# Sequence changes in a minibinder against a bacterial cytidyltransferase-like protein

The target is a bacterial cytidyltransferase-like domain-containing protein, or possibly one domain of it.

Target sequence: MKKNRVVCAGTFDHFHPGHIDFLKQAKVLGDELVVIVARDENVKRIKGIMPEHNEEQRRENVEKIGIPDSVILGYTDKDIFLILKELKPDIIALGYDQRVSEESVVKRLPNCKVVRLKPFHPDKYKSSYFRAKAR

Starting binder sequence: GAISADEAIERVLLYMFVLGFDDDFLSDEEILRNFLKENKVSRETFERYYEAMKEFMGPEYAELFERVFESQ

Predicted structure:
Amino acid sequence: MKKNRVVCAGTFDHFHPGHIDFLKQAKVLGDELVVIVARDENVKRIKGIMPEHNEEQRRENVEKIGIPDSVILGYTDKDIFLILKELKPDIIALGYDQRVSEESVVKRLPNCKVVRLKPFHPDKYKSSYFRAKAR
Amino acid sequence: GAISADEAIERVLLYMFVLGFDDDFLSDEEILRNFLKENKVSRETFERYYEAMKEFMGPEYAELFERVFESQ
């Protein structure tokens, strides 16, 4: 019996209702939802700042929501597409404003479907709105 | 000894998955400045990053990336 595996990725630092809605949408696309949480080092390399919550805290916070079937940490020293190839997703779920080129994903993972999800109150819920100033 | 094309692609793909999922449109220029610094993007390596940005983020975003690079 084939199970459809859905994969999504993100930082998940300042959890808000938009994240929960995103996970619900992703979960209903298939039978199994795997979430990749970005490592602290990679977040710093990309955003220039450390997340407020460390990678294990962020992983646990997503896991506690109870929607994903598994929540794992990404790689620090390997191509992100390597972990995706290992997971063998049937569907990659992208956030509404995630700037991933769907064509480029399909080109690199030709047997995988890309689904761009709908926003949940995008005028109210973004991580940037919830990010606190350093204390 | 610059960064290889595959290495530049890897960094840009990581950028896509880390940045965009979370609805972080705010401070694109700031994040790109940080990307340039953290990945030590230089005149010698810029073209490889630019081509990766264009392919995976689109031409408008690559133009923003270029403007930020040139503004330093």
């Amino acid at each position: 019996m084939k199970k459809n595996r859905v994969v999504c990725a993100g930082t998940f630092d300042h959890f808000h209702p938009g994240h929960i809605d995103f996970l619900k949408q992703a979960k209903v696309l298939g039978d199994e939802l795997v979430v990749i949480v970005a490592r602290d080092e990679n977040v710093k390399r990309i955003k220039g700042i450390m997340p407020e919550h460390n990678e294990e805290q962020r992983r646990e916070n997503v896991e506690k929501i109870g929607i994903p079937d598994s929540v794992i940490l990404g790689y620090t020293d390997k191509d992100i597409f390597l972990i995706l190839k290992e997971l063998k997703p049937d569907i990659i779920a992208l956030g509404y404003d995630q700037r991933v080129s769907e064509e480029s994903v399909v080109k690199r993972l030709p047997n995988c479907k890309v689904v761009r999800l709908k926003p949940f109150h995008p005028d109210k819920y973004k991580s940037s709105y919830f990010r606190a100033k350093a204390r | 000894g610059a960064i290889s094309a595959d290495e530049a692609i890897e960094r840009v793909l990581l950028y896509m998955f880390v940045l965009g999922f979370d609805d972080d449109f705010l401070s694109d220029e700031e994040i790109l400045r940080n990307f340039l610094k953290e990945n030590k993007v230089s005149r010698e390596t810029f073209e490889r990053y630019y081509e990766a940005m264009k392919e995976f983020m689109g031409p408008e975003y690559a133009e923003l990336f270029e403007r930020v690079f040139e503004s330093q």

Every structure and every verdict on binding here is computed, not measured.

## Step 1: Met57Phe

Binder Met57, in helix 3, rests against target Arg99. Is Met57Phe likely to make the binder stickier?

No, predicted binding is about the same, so the starting design remains the incumbent. The variant cannot be placed reliably on the target, leaving the new ring's contacts unknown.

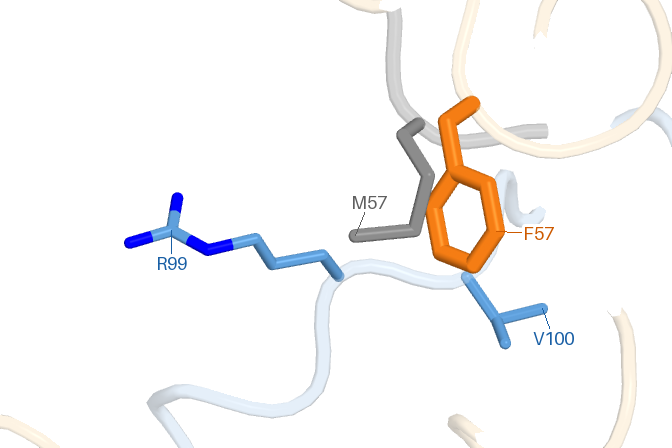
Met57Phe near target Arg99 and Val100, with the old side chain gray, the new one orange and target residues blue. In every panel, a dashed line is a polar contact in that particular model; a bond that most other predictions lack is treated as absent in the text.

## Step 2: Met16Ala

Binder Met16, in helix 1, touches target Val100. Is Met16Ala worth pursuing?

Yes, it is predicted to bind better and becomes the incumbent. Ala16 still touches Val100, and its backbone now hydrogen-bonds to the backbones of target Arg99 and Val100. Binder Phe17 also reaches Val100, though a few contacts elsewhere are lost. A smaller side chain probably lets the main chains draw closer.

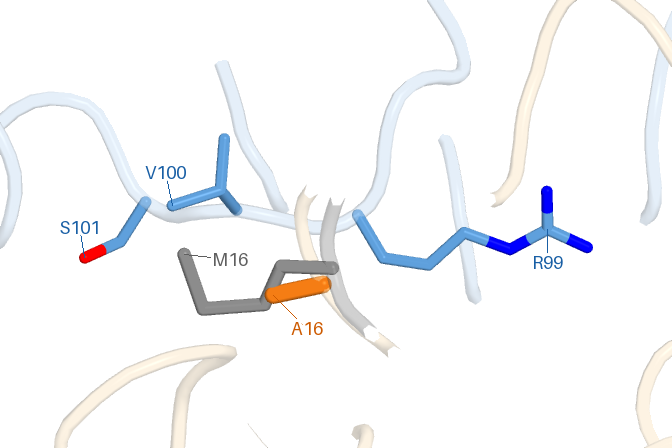
Met16Ala beside target Arg99, Val100 and Ser101.

## Step 3: Met57Arg

Binder Met57 still lies against target Arg99. What verdict describes the predicted binding consequence of Met57Arg?

Decline. The incumbent stays. No trustworthy bound structure emerges, but placing a positive charge beside Arg99 plausibly causes repulsion that neutral methionine and phenylalanine avoid.

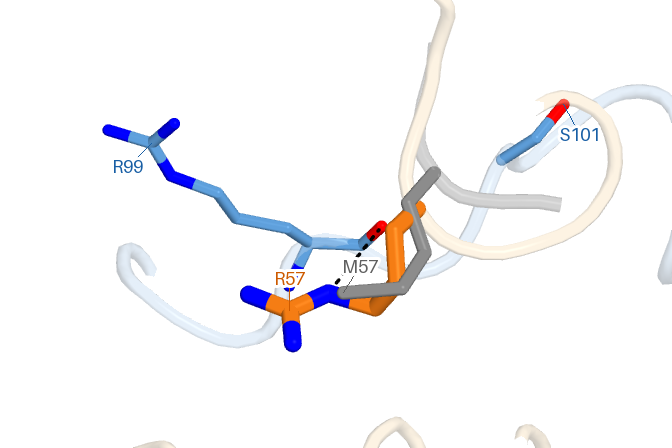
Met57Arg near target Arg99 and Ser101.

## Step 4: Leu14Gln + Val18Phe

In binder helix 1, Leu14 touches target Asn42 and Ile46, while the backbone of Val18 hydrogen-bonds to target Thr11. What does Leu14Gln + Val18Phe do to affinity?

Predicted affinity increases, and both mutations carry forward. Gln14 hydrogen-bonds to target Asn42 and the backbones of Tyr75 and Lys78. Phe18 keeps the Thr11 bond and nestles among target Ala9, Gly10, Ile36, Ala38 and Ile80. The ring appears to fill a nonpolar pocket beyond valine's reach while the amide satisfies polar groups nearby, but their contributions cannot be separated.

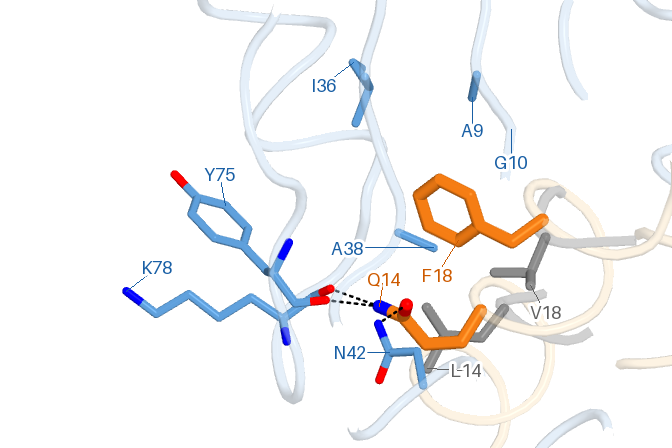
Leu14Gln + Val18Phe among target Ala9, Gly10, Ile36, Ala38, Asn42, Tyr75 and Lys78.

## Step 5: Tyr15Leu + Ile31Ala

Binder Tyr15, in helix 1, leans on target Ile46, which binder Ile31 in helix 2 only grazes. How would binding shift with Tyr15Leu + Ile31Ala?

It is predicted to weaken greatly, so the incumbent stands. The variant has no dependable placement on the target. Shrinking both side chains may loosen the packing around Ile46 or between the binder's own helices.

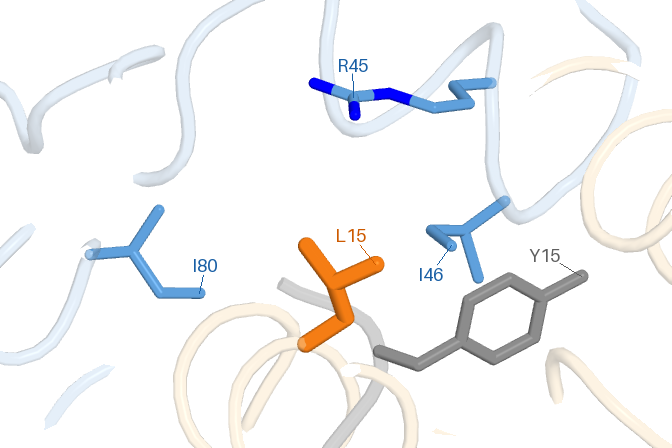
Tyr15Leu near target Arg45, Ile46 and Ile80.

## Step 6: Ala16Leu + Phe17Asn

Binder Ala16 pairs its backbone with that of target Val100. Its helix 1 neighbor Phe17 contacts target Ile80, Phe81, Leu84 and Val100, with a backbone hydrogen bond to Gln98. Is Ala16Leu + Phe17Asn likely to make the binder stickier?

No, it is predicted to be far less sticky and is dropped. The bound arrangement is uncertain. Leucine could crowd the backbone pairing, and polar asparagine seems ill suited to a greasy patch; either might explain the loss.

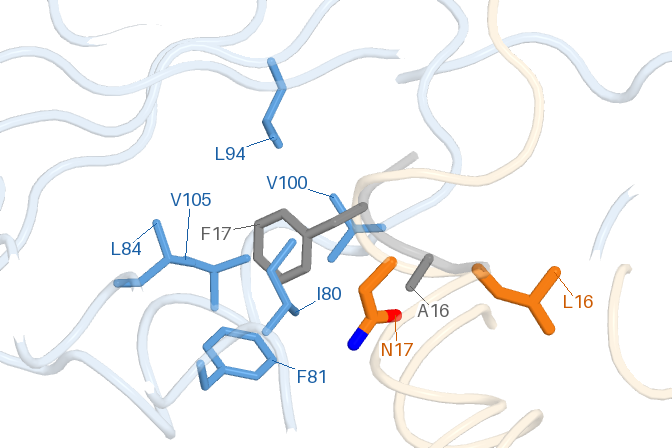
Ala16Leu + Phe17Asn among target Ile80, Phe81, Leu84, Leu94, Val100 and Val105.

## Step 7: Glu10Asp + Phe17Leu

In binder helix 1, Glu10 touches target Lys78, and Phe17 occupies the same hydrophobic patch. Is Glu10Asp + Phe17Leu worth pursuing?

No, computed binding is worse, and the incumbent is kept. Leu17 retains target Ile80, Val100 and the Gln98 bond but loses Phe81 and Leu84. Asp10 sits against the similarly charged target Asp79. Thinner packing and charge repulsion may both contribute.

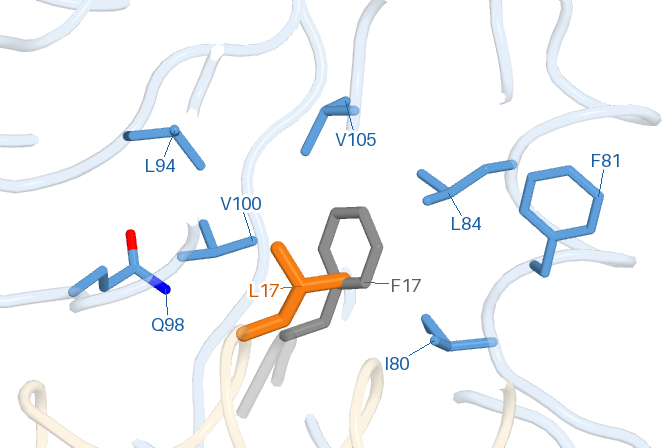
Phe17Leu with target residues including Ile80, Phe81, Leu84, Gln98 and Val100.

## Step 8: Phe18Tyr + Asp24Gln

Binder Phe18 fills the pocket around target Ala9 and Ile36, while Asp24, in the binder loop after helix 1, touches target Ser127. What is the predicted effect of Phe18Tyr + Asp24Gln on binding?

None. The variant roughly matches the incumbent and is not adopted. Tyr18 preserves the pocket contacts and adds target Ile46, while Gln24 merely brushes target Lys47. The pocket seems to accept either aromatic ring.

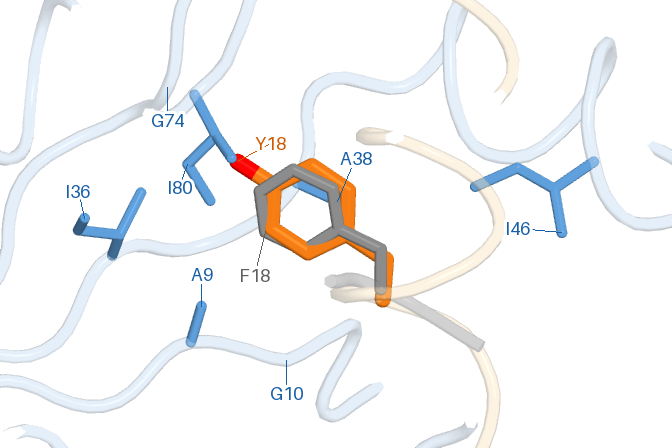
Phe18Tyr among target Ala9, Gly10, Ile36, Ala38, Ile46, Gly74 and Ile80.

## Step 9: Asp24Met + Tyr61Asp

Binder Asp24 touches target Ser127, and binder Tyr61, in helix 4, lies against target Arg99. How does Asp24Met + Tyr61Asp affect affinity?

Predicted affinity falls sharply, and neither mutation is kept. With no reliable complex, contacts cannot explain the drop. Aspartate might seem a natural partner for Arg99, but losing the tyrosine ring could cost packing there or within the binder, and Met24 may share the blame.

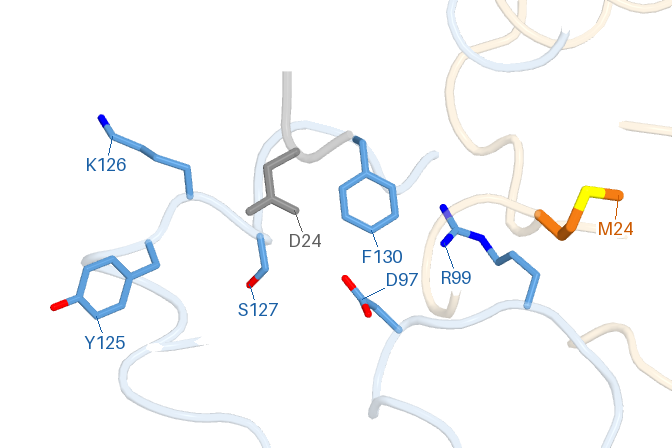
Asp24Met, overlaid on the earlier design's pose, near target Asp97, Arg99, Lys126 and Ser127.

## Step 10: Leu13Gln + Phe21Pro

Binder Leu13, in helix 1, touches target Phe81. Binder loop residue Phe21 contacts target His19, Phe22, Gly95 and Gln98, with a backbone hydrogen bond to Asp97. How would binding shift with Leu13Gln + Phe21Pro?

It is expected to strengthen, giving a new incumbent. Gln13 hydrogen-bonds to target Asp79 and the Ile80 backbone. Pro21 touches target Phe12 and Phe22, and its backbone bonds to His19. Binder Gly20 and Asp22 gain backbone bonds to target Thr11 and His16, respectively. The benefit could come from glutamine's polar contacts, a reshaped loop or both.

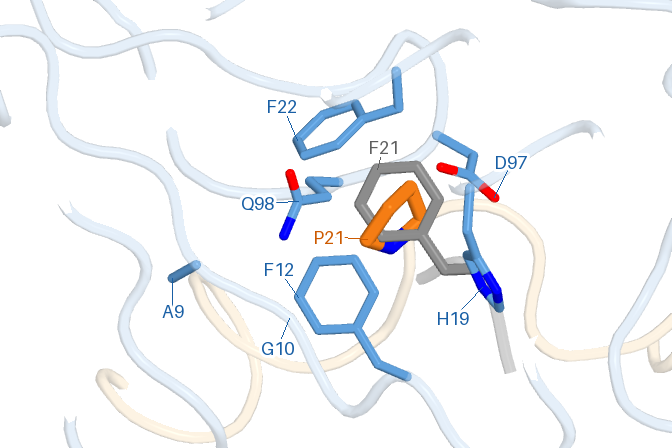
Phe21Pro with target residues including Phe12, His19, Phe22, Asp97 and Gln98.

## Step 11: Phe17Lys + Phe25Ala

Binder Phe17 still covers target Ile80, Phe81, Leu84 and Val100. Phe25, in the binder loop, meets target Asp123, Lys126 and Tyr129. Is Phe17Lys + Phe25Ala likely to make the binder stickier?

No, predicted binding is much weaker, and the incumbent holds. No convincing bound pose is found. Burying a charge in the hydrophobic patch is probably costly, although removing the second ring may also matter.

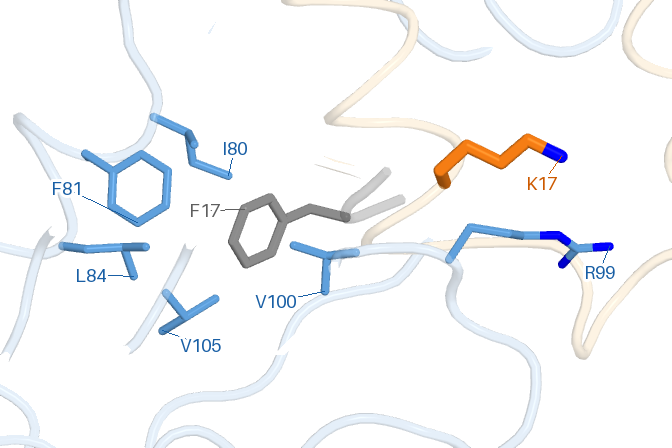
Phe17Lys, overlaid on the earlier design's pose, near target Ile80, Phe81, Leu84 and Val100.

## Step 12: Phe25Tyr + Asn39Leu

Binder Phe25 rests on target Asp123, Lys126 and Tyr129, and binder Asn39, in helix 2, hydrogen-bonds to the target Arg45 backbone. Is Phe25Tyr + Asn39Leu worth pursuing?

No, it is modelled as binding worse and is set aside. Tyr25 loses those contacts and only skims target Ser128. Leu39 touches Arg45, but its side chain cannot hydrogen-bond. Binder Asp22 also loses a salt bridge to target Lys126, suggesting a disturbed loop on top of the missing bond.

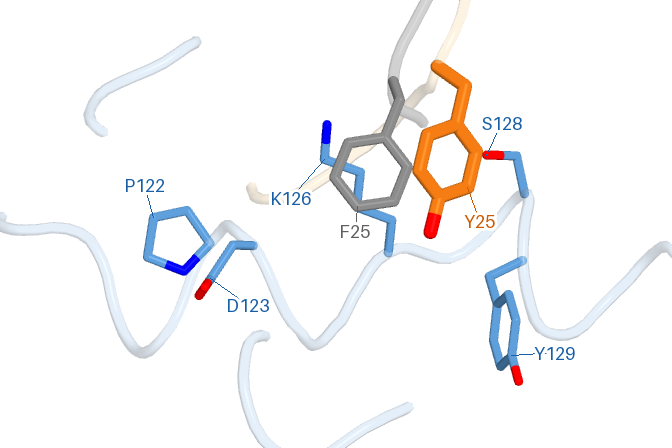
Phe25Tyr near target Pro122, Asp123, Lys126, Ser128 and Tyr129.

## Step 13: Phe18Gly + Glu55Gln

Binder Phe18 sits in its nonpolar pocket, while binder Glu55, in helix 3, forms salt bridges with target Lys107 and Arg108. Which word sums up the predicted binding consequence of Phe18Gly + Glu55Gln?

Decline, and a large one; the incumbent remains. Gly18 keeps only the backbone bond to target Thr11, and Gln55 makes just glancing contacts. An emptied pocket and lost charge pairing are both plausible causes, and glycine may also destabilize the helix.

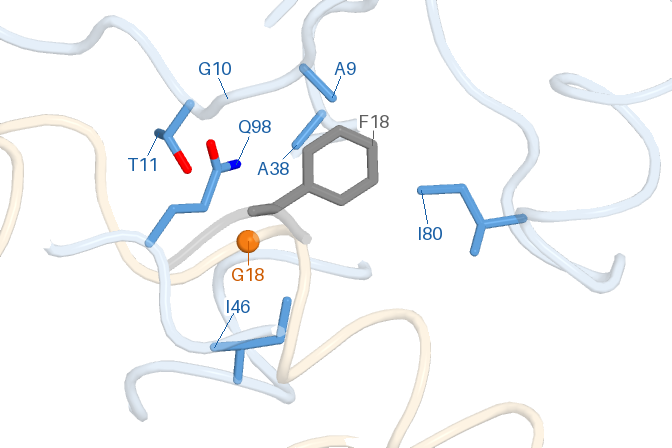
Phe18Gly among target Ala9, Gly10, Thr11, Ala38, Ile46, Ile80 and Gln98.

## Step 14: Tyr15Met + Pro21Leu

Binder Tyr15 contacts target Ile46. Binder Pro21 touches target Phe12 and Phe22 and bonds through its backbone to His19. What effect does Tyr15Met + Pro21Leu have on affinity?

Predicted affinity rises greatly, and this variant becomes the incumbent. Met15 maintains the Ile46 contact. Leu21 fits against target Phe12, His19, Phe22 and Gln98, with backbone hydrogen bonds to His16, His19 and Asp97. Binder Asp23 gains bonds to the target backbone at Phe12 and Asp13. Leucine offers longer reach and the backbone NH that proline lacks, which may seat the loop better, though Met15 could contribute too.

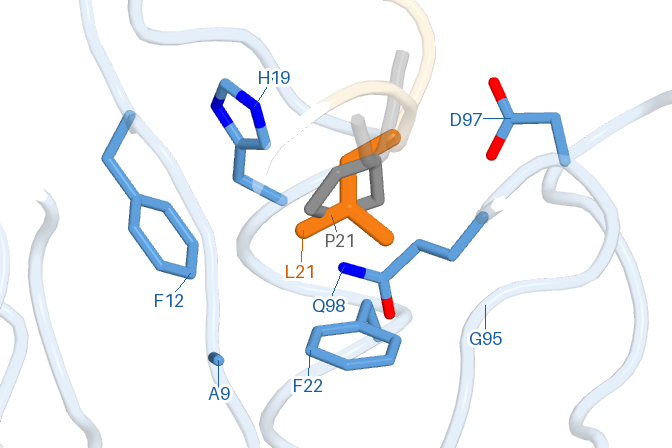
Pro21Leu with target residues including Phe12, His19, Phe22, Asp97 and Gln98.

## Step 15: Asp22Ile

Binder loop residue Asp22 makes backbone hydrogen bonds to target His16 and Asp97, with its negative charge close to that of Asp97. How would binding shift with Asp22Ile?

It is predicted to weaken sharply, so Asp22 stays. Ile22 keeps both bonds and adds contacts with target His16, Gly18, His19 and Tyr96, so its own contacts do not explain the result. Binder Leu21 loses its bond to target His16, hinting that aspartate helps maintain the loop's shape.

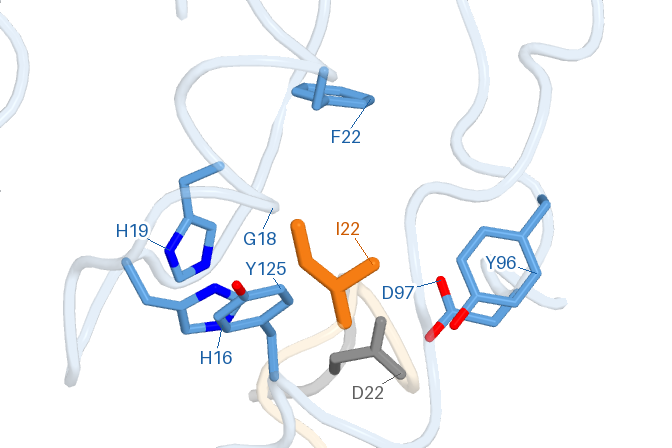
Asp22Ile with target residues including His16, Gly18, His19, Tyr96 and Asp97.

## Step 16: Ala16Glu + Glu38Gln

Binder Ala16 pairs its backbone with target Arg99 and Val100. Binder Glu38, in helix 2, forms a salt bridge with target Lys44 and touches Arg45 and Gly48. Is Ala16Glu + Glu38Gln likely to make the binder stickier?

No, it is computed to be far less sticky, and the incumbent is retained. The variant's contacts cannot be assigned with confidence. Glutamate may be too bulky or polar for the close approach to Val100, while neutral Gln38 cannot form a salt bridge.

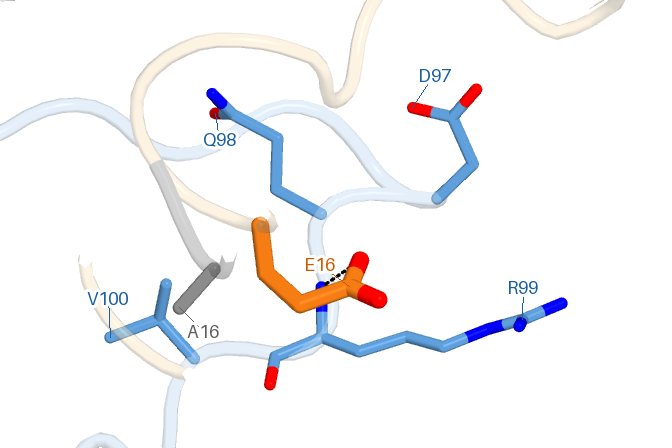
Ala16Glu beside target Asp97, Gln98, Arg99 and Val100.

## What the predictions favor

The best design is the incumbent from step 14, which differs from the start by Leu13Gln + Leu14Gln + Tyr15Met + Met16Ala + Val18Phe + Phe21Leu. It is predicted to bind far better than the start, with a confidently modelled interface.

Final binder sequence: GAISADEAIERVQQMAFFLGLDDDFLSDEEILRNFLKENKVSRETFERYYEAMKEFMGPEYAELFERVFESQ

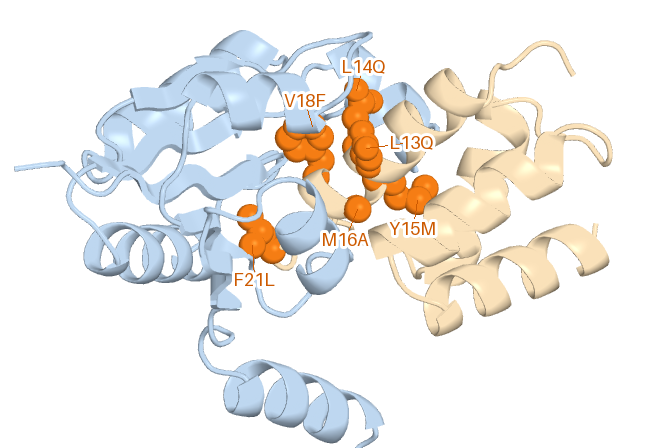
The final complex, with the target pale blue, the binder pale orange and side chains that differ from the start as orange spheres.

The predictions favor hydrophobic anchors on binder helix 1 and the following loop: phenylalanine at 17 against target Ile80, Phe81, Leu84 and Val100, an aromatic ring at 18 in the pocket by target Ala9 and Ile36, and leucine at 21 beside target Phe12 and Phe22. Methionine at binder position 15 covers target Ile46, and a small residue at 16 appears to permit backbone pairing with target Arg99 and Val100.

Around these anchors, they favor polar binder residues: Gln13 near target Asp79, Gln14 near target Asn42, Asp22 and Asp23 in the loop, and Glu38 and Asn39 facing target Lys44 and Arg45.

They disfavor larger side chains at binder position 16, smaller or polar ones at 17, glycine at 18, isoleucine at 22 and arginine at 57. Trimming binder positions 15 and 31 together, or replacing Asp24 and Tyr61 together, also fares badly. Only the advantage of Ala16 and the penalties for Ile22 and Arg57 rest on single mutations; the other preferences are inferred from paired changes and modelled contacts.